# Reshaping a minibinder against a DUF721 domain-containing protein

Target, a DUF721 domain-containing protein from Acidimicrobiales: MTWESSYNKKKQPQKINTLLNSLMHKLAGTSTDEIDQIFENWVSIIGEKLAEYSRPTHIKNNCLYIQVDDSAVAKELQWRNENIIEKINTTLPNTSIKETKIRLKKEN

Starting binder, 64 residues: HMSKKEIRKELRELRRSLREYKRDFEDYVRRNPKVSEEEIKEFKKTYKRLNRHAQFIQNYIDDD

Co-folded model of the target and the binder:
Amino acid sequence: MTWESSYNKKKQPQKINTLLNSLMHKLAGTSTDEIDQIFENWVSIIGEKLAEYSRPTHIKNNCLYIQVDDSAVAKELQWRNENIIEKINTTLPNTSIKETKIRLKKEN
Amino acid sequence: HMSKKEIRKELRELRRSLREYKRDFEDYVRRNPKVSEEEIKEFKKTYKRLNRHAQFIQNYIDDD
């Protein structure tokens, strides 16, 4: 009862989130809120069809890294690179993304 | 201090804490059949979100 109270359960995920946010900020200068905003707006940024076959993985040096399922999607996103960056900055005005890098998902 | 080795260790400990959080919730549900669908849905949402954050950090440190 006491160890497993609702209060303790609610505090544990907050504690983990605070530590993850601190670590992410120290490493990349981003926040968990920024990551959440990218995921929440992914369809708006990428478009519904291509969003199904892609996902953001991390941000490094003002570059958003995107994993894609196949080379056709990679090629399409590379052609749209400037449009994607513009969409990110318009949709998420607090971000500092200046480029994207596309990575093909490894099969195994 | 922010050595890569120390950051990797901290992330491993955080990921372990996430697994324990999931295990504790699963034990809670098993012992409490009256747990609501809303509480289970809230847990799943929170767990997925925290794992996403941990994975972003992992991807960052794995990328030179």

The site combined a greasy helical surface (target Ile16, Leu20, Leu23, Met24 and Leu27), an acidic spot (target Asp36) and a strand region (target Pro56 to Lys60). The binder's first helix lay along the greasy surface, while its second reached across all three. Below, residues belong to the binder unless assigned to the target.

Every structure and binding effect described here was predicted by computation, not measured. Each mutant was compared with the parent sequence, the best design up to that point.

## 1. p.Arg52Glu/p.Ile61Val/p.Asp63Gly

Computed binding went down sharply. Arg52, in the second helix, had formed a salt bridge with target Asp36; glutamate paired instead with target Arg55 and Lys105 as the binder repositioned, and Arg49 also lost its bridge to target Asp36. Val61 reached target Leu27, but Gly63, in the tail, gave up aspartate's links to target His58, Lys60 and Arg103. The new ion pairs apparently did not make up for these losses.

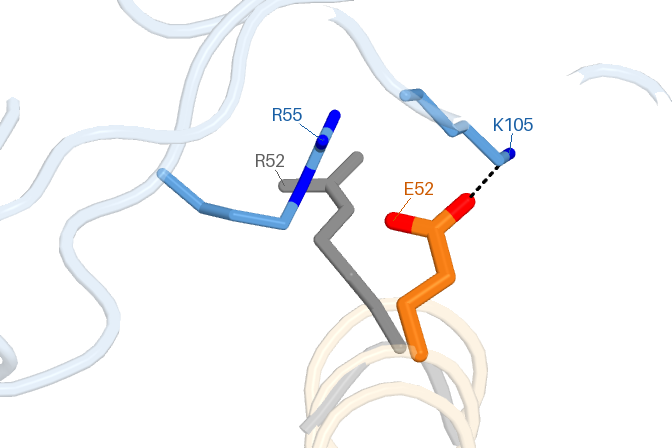
p.Arg52Glu near target Arg55 and Lys105, with the old binder laid onto the new pose, the old side chain gray, the new one orange and target residues blue. Here and below, any dashes link polar atoms that lie close in one sampled model; the text goes by what most predictions agree on, which may be fewer bonds.

## 2. p.Tyr21Trp/p.Leu50Pro/p.Ala54Met/p.Ile57Val

The modelled interaction got weaker. Trp21 added target Lys11 and Met54 settled against target Leu20, while the shorter Val57 lost that leucine. Leu50 had covered target Pro13, Ile16, Asn17 and Leu20, whereas proline met only target Gln12. Proline also disrupts helical hydrogen bonding, making it a plausible but unproven culprit.

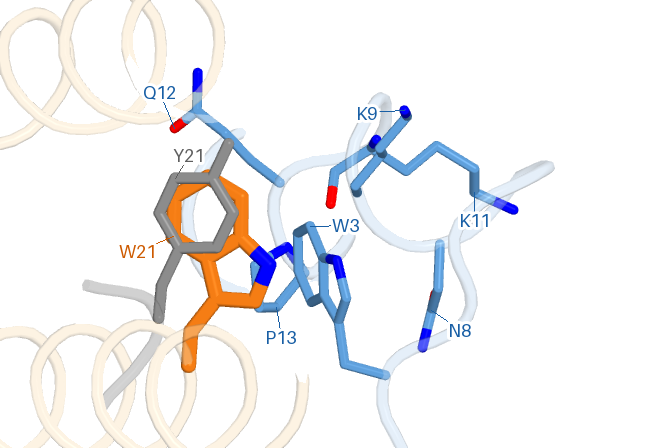
p.Tyr21Trp beside target Lys11, Gln12 and Pro13.

## 3. p.Leu18Ser/p.Arg52Tyr/p.Asp64Ala

Predicted affinity decreased greatly. The binder could not be placed reliably, so the new contacts were unknown. In the parent sequence, Leu18 had rested against target Ile16, Arg52 had paired with target Asp36, and Asp64 had only grazed target Lys60. Losing both a hydrophobic side chain and a complementary charge may have been too costly.

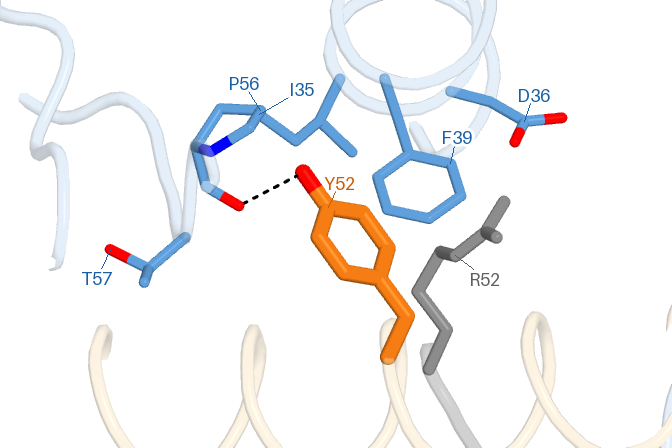
p.Arg52Tyr with target Ile35, Asp36 and Phe39.

## 4. p.Tyr60Trp

With this single replacement, predicted binding was stronger, and the mutant became the parent sequence. Near the end of the second helix, tryptophan kept tyrosine's hydrogen bond to the backbone of target Leu27 and still lay against target Leu27 and Lys60. It lost target Ala28 and Ile59, but its own backbone bonded to target Lys60. The broader ring, still able to donate a hydrogen bond, probably fitted this junction better.

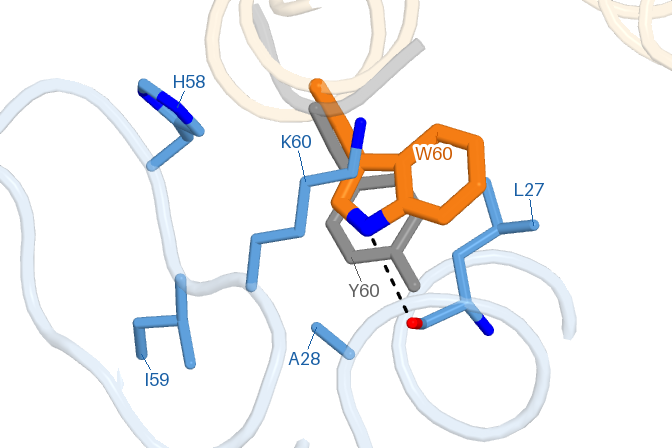
p.Tyr60Trp among target Leu27, Ala28, Ile59 and Lys60.

## 5. p.Phe25Met/p.Glu39Ser/p.Ile57Phe

The modelled interaction became much weaker. Met25 touched target Trp3 as phenylalanine had, and position 39 stayed marginal. Phe57 kept isoleucine's contacts with target Leu20, Leu23 and Met24 and added target Leu27 and Thr32, yet Arg49 lost its salt bridge to target Asp36. The ring may have been too bulky to let the helix sit as before.

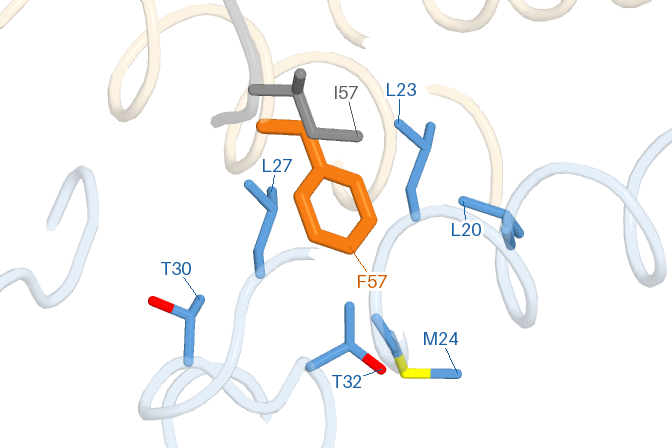
p.Ile57Phe with target Leu20, Leu23, Met24, Leu27 and Thr32.

## 6. p.His53Asn

Computed binding was essentially unchanged, and the parent sequence stayed. In the middle of the second helix, asparagine exchanged histidine's contacts with target Leu20 and Ile35 for one with target Met24. Both side chains touched target Thr32 and hydrogen-bonded to target Asp36, suggesting that this bond mattered more than the ring.

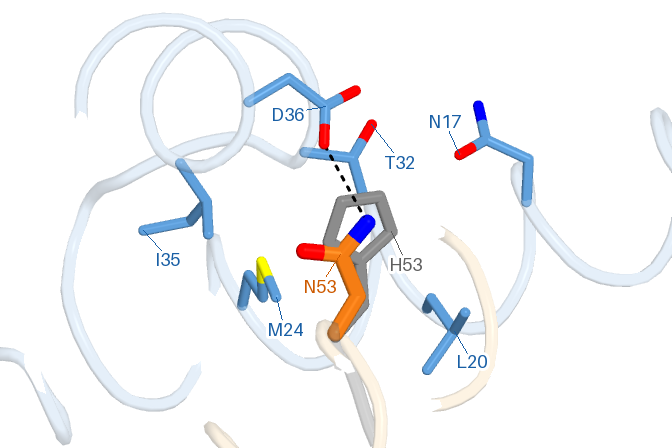
p.His53Asn near target Met24, Thr32 and Asp36.

## 7. p.Tyr21Trp/p.Asp24Asn/p.Leu50Pro

Predicted affinity decreased. Trp21 met target Gln12 in place of target Trp3 and Pro13, and position 24 went from a glancing contact to none that persisted. Pro50 only skimmed the patch that leucine had covered. Cover was thus lost around target Pro13 from both helices, a likely cause of the decline.

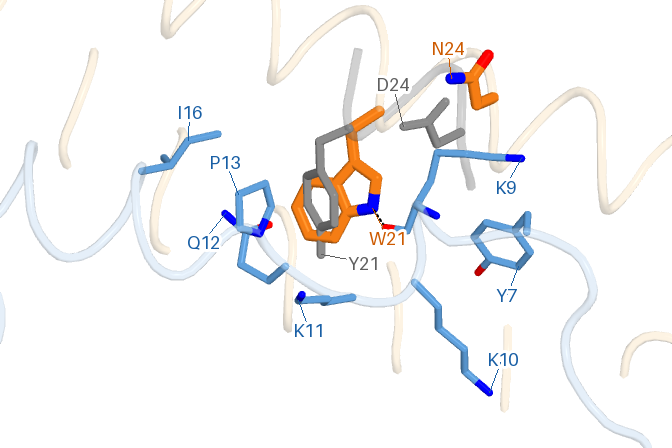
p.Tyr21Trp and p.Asp24Asn near target Lys11, Gln12 and Pro13.

## 8. p.Asp24Pro/p.Tyr28Asn/p.Arg49Pro/p.Asp63Val

Computed binding went down. The binder moved on the target, with Pro24 reaching target Tyr7 and Asn28 keeping target Trp3. Pro49 abandoned the salt bridge to target Asp36, and Val63 touched target His58 and Lys60 without aspartate's hydrogen bonds. Lost polar links and a proline in each helix could all have contributed.

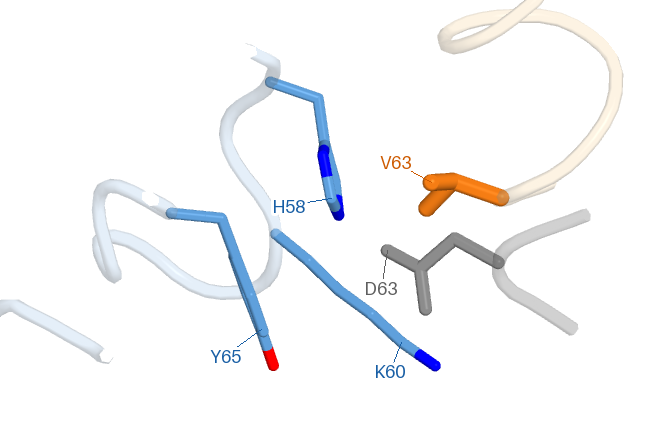
p.Asp63Val beside target His58, Lys60 and Tyr65.

## 9. p.His53Asn/p.Ile61Leu/p.Asp63His

The modelled interaction got stronger, and all three replacements were carried forward. Asn53 again kept the bond to target Asp36, and Leu61, like isoleucine, made no lasting target contact. His63 retained aspartate's hydrogen bond to target His58, added one to target Arg103, and leaned against target Lys60 and Tyr65. Because p.His53Asn alone had been neutral, the compact polar ring at 63 was the likeliest contributor, although it was not tested separately.

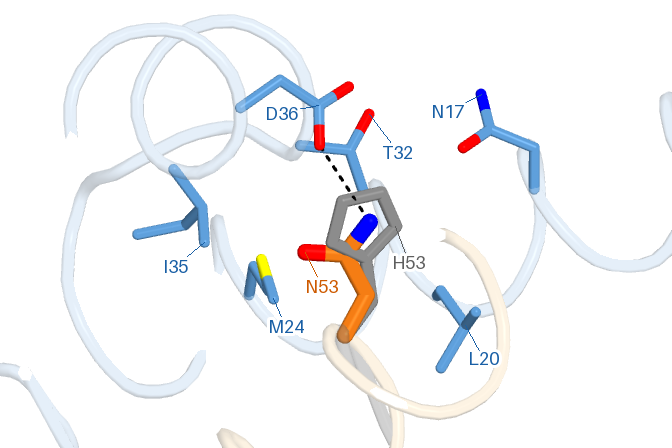
p.His53Asn among target Met24, Thr32, Ile35 and Asp36.

## 10. p.Ser17Met/p.Asp24Ser/p.Arg52Phe/p.His63Tyr

Predicted binding was far weaker. Met17 added target Leu19, while Ser24 lost target Tyr7. Phe52 lay against target Ile35, Phe39 and Pro56 but could not form arginine's salt bridge. Tyr63 touched only target His58, without histidine's hydrogen bonds. Extra hydrophobic contact seemed a poor substitute for these polar partnerships.

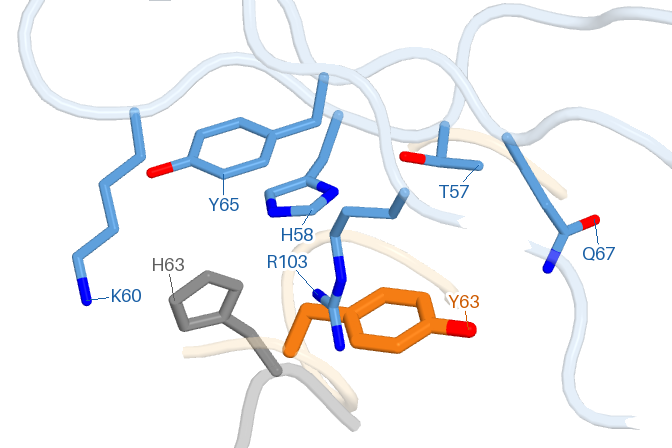
p.His63Tyr near target His58, Lys60, Tyr65 and Arg103.

## 11. p.Glu10Pro/p.Tyr21Phe/p.Asn53Leu

This mutant showed a large decrease in predicted affinity. Pro10 pressed against target Leu23, which glutamate had only brushed, and Phe21 added target Trp3 and Ile16. Leu53 sat against target Asp36 without the hydrogen bond that histidine and asparagine had both supplied. A greasy group beside a carboxylate may have been costly, as may a proline within the first helix.

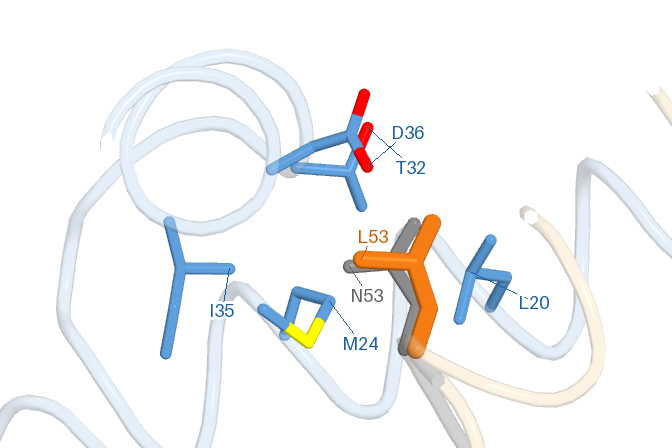
p.Asn53Leu with target Leu20, Ile35 and Asp36.

## 12. p.Leu50Tyr

One replacement was enough to send computed binding steeply down. Leucine had nestled against target Pro13, Ile16 and Asn17; tyrosine kept only target Ile16 of these and added target Leu20. Nearby, Tyr21 left target Pro13 for target Ile16. The long, flat ring probably fitted poorly where leucine's branched shape had matched the surface.

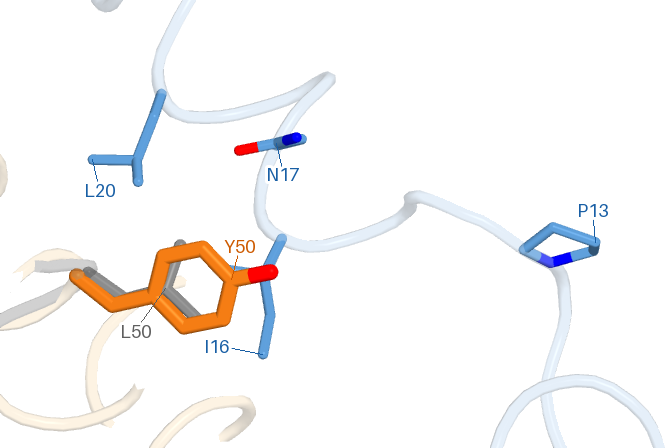
p.Leu50Tyr among target Pro13, Ile16, Asn17 and Leu20.

## 13. p.Glu37Lys

Predicted affinity stayed about the same, and the replacement was not kept. Neither side chain made a persistent target contact from this position early in the second helix, which probably explained why even a charge reversal mattered so little.

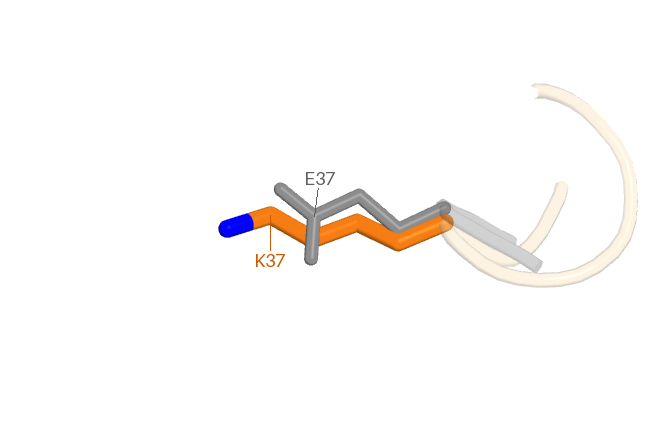
p.Glu37Lys, with no target residue close enough to be drawn.

## 14. p.Leu14Ser/p.Asp24Gln/p.Leu50Ala/p.Phe56Tyr

The modelled interaction weakened greatly. Ser14 scarcely reached target Ile16, Leu19 and Leu20, which leucine had covered, and Gln24 lost target Tyr7. Ala50 made only a backbone hydrogen bond to target Asn17. Phe56 had spanned target Met24, Ile35, Phe39 and Pro56 to Ile59; tyrosine left the strand and hydrogen-bonded to target Asp36. Several hydrophobic anchors were eroded together, so none could be blamed alone.

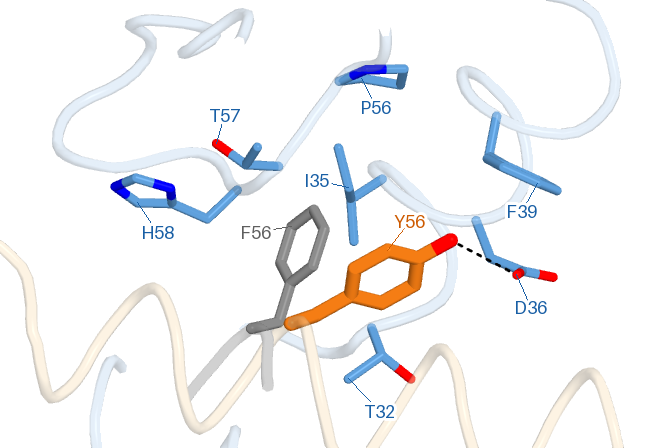
p.Phe56Tyr with target Thr32, Ile35, Asp36 and Phe39.

## 15. p.Ile7Val/p.Asp27Arg/p.Tyr28Glu/p.Ala54Met

Computed binding went up, making this mutant the parent sequence. Val7 kept isoleucine's contact with target Leu27, position 27 remained out of steady contact, and Glu28 gave up tyrosine's contact with target Tyr7. Met54 rested against target Leu20, which alanine had hardly reached. Filling that gap could explain the gain, but Met54 was never tested alone and had also been present in mutant 2, whose predicted binding was weaker.

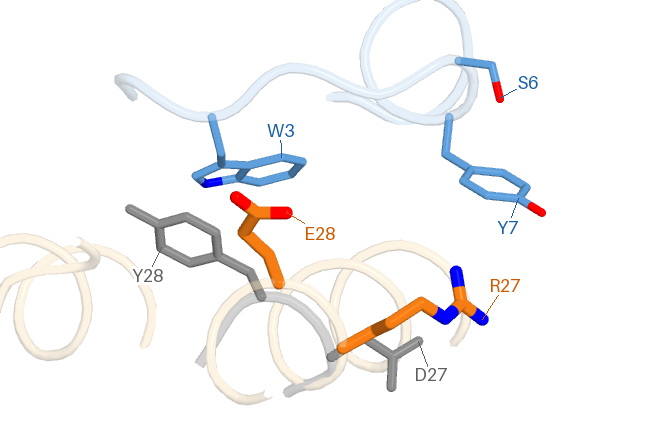
p.Tyr28Glu and p.Asp27Arg near target Trp3, Ser6 and Tyr7.

## 16. p.Leu18Ile/p.Glu28Leu/p.Leu50Lys/p.Arg52Lys

Predicted binding was much weaker. No trustworthy arrangement of the complex emerged, leaving only the old contacts as a guide. Leu18 and Leu50 had both touched target Ile16, Glu28 had no regular partner, and Arg52 had paired with target Asp36. Lysine preserved the charge at 52, but at 50 it brought a charge to a largely hydrophobic patch, a plausible liability.

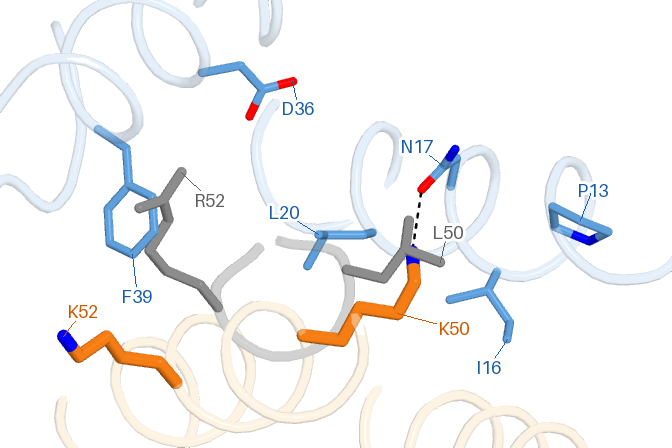
p.Leu50Lys and p.Arg52Lys with target Ile16, Leu20, Asp36 and Phe39.

## What this target wants from a binder

Mutant 15 was the best design overall: HMSKKEVRKELRELRRSLREYKRDFEREVRRNPKVSEEEIKEFKKTYKRLNRNMQFIQNWLDHD

It carried p.Ile7Val/p.Asp27Arg/p.Tyr28Glu/p.His53Asn/p.Ala54Met/p.Tyr60Trp/p.Ile61Leu/p.Asp63His. Its predicted binding was far stronger than that of the starting binder, and its interface was modelled with confidence.

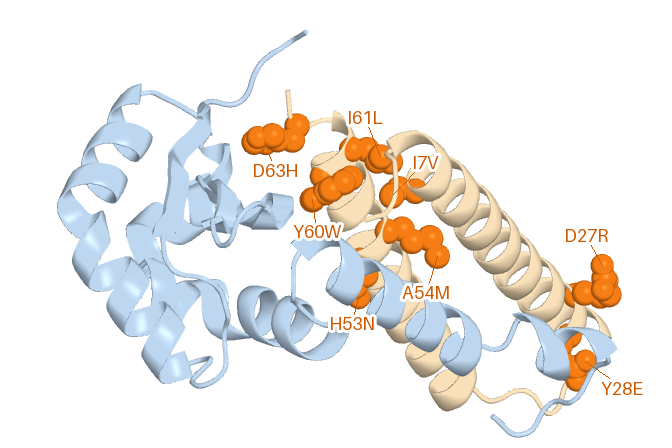
The whole final complex, with the target pale blue, the binder pale orange and side chains that differ from the start as orange spheres.

Along the target's helical surface, the predictions favored aliphatic side chains: Val7, Leu14, Leu18, Leu50, Met54 and Ile57. Leu50 had the clearest support, since tyrosine alone greatly weakened computed binding and no mutant replacing this leucine matched its parent sequence.

Around target Asp36, they favored arginines at 49 and 52 and a hydrogen-bonding histidine or asparagine at 53, although the arginines were only ever replaced alongside other residues. Toward the strand, the preferred arrangement had Phe56 against target Ile35 and Phe39, Asn59 bonded to the backbone of target Thr57, Trp60 between target Leu27 and Lys60, and His63 bonded to target His58 and Arg103. Of these, only Trp60 was shown to help on its own.

The predictions argued against prolines within the helices, aromatic rings at 50 or 57, shrinking the leucine anchors, and trading the polar links at 52, 53 and 63 for hydrophobic contact.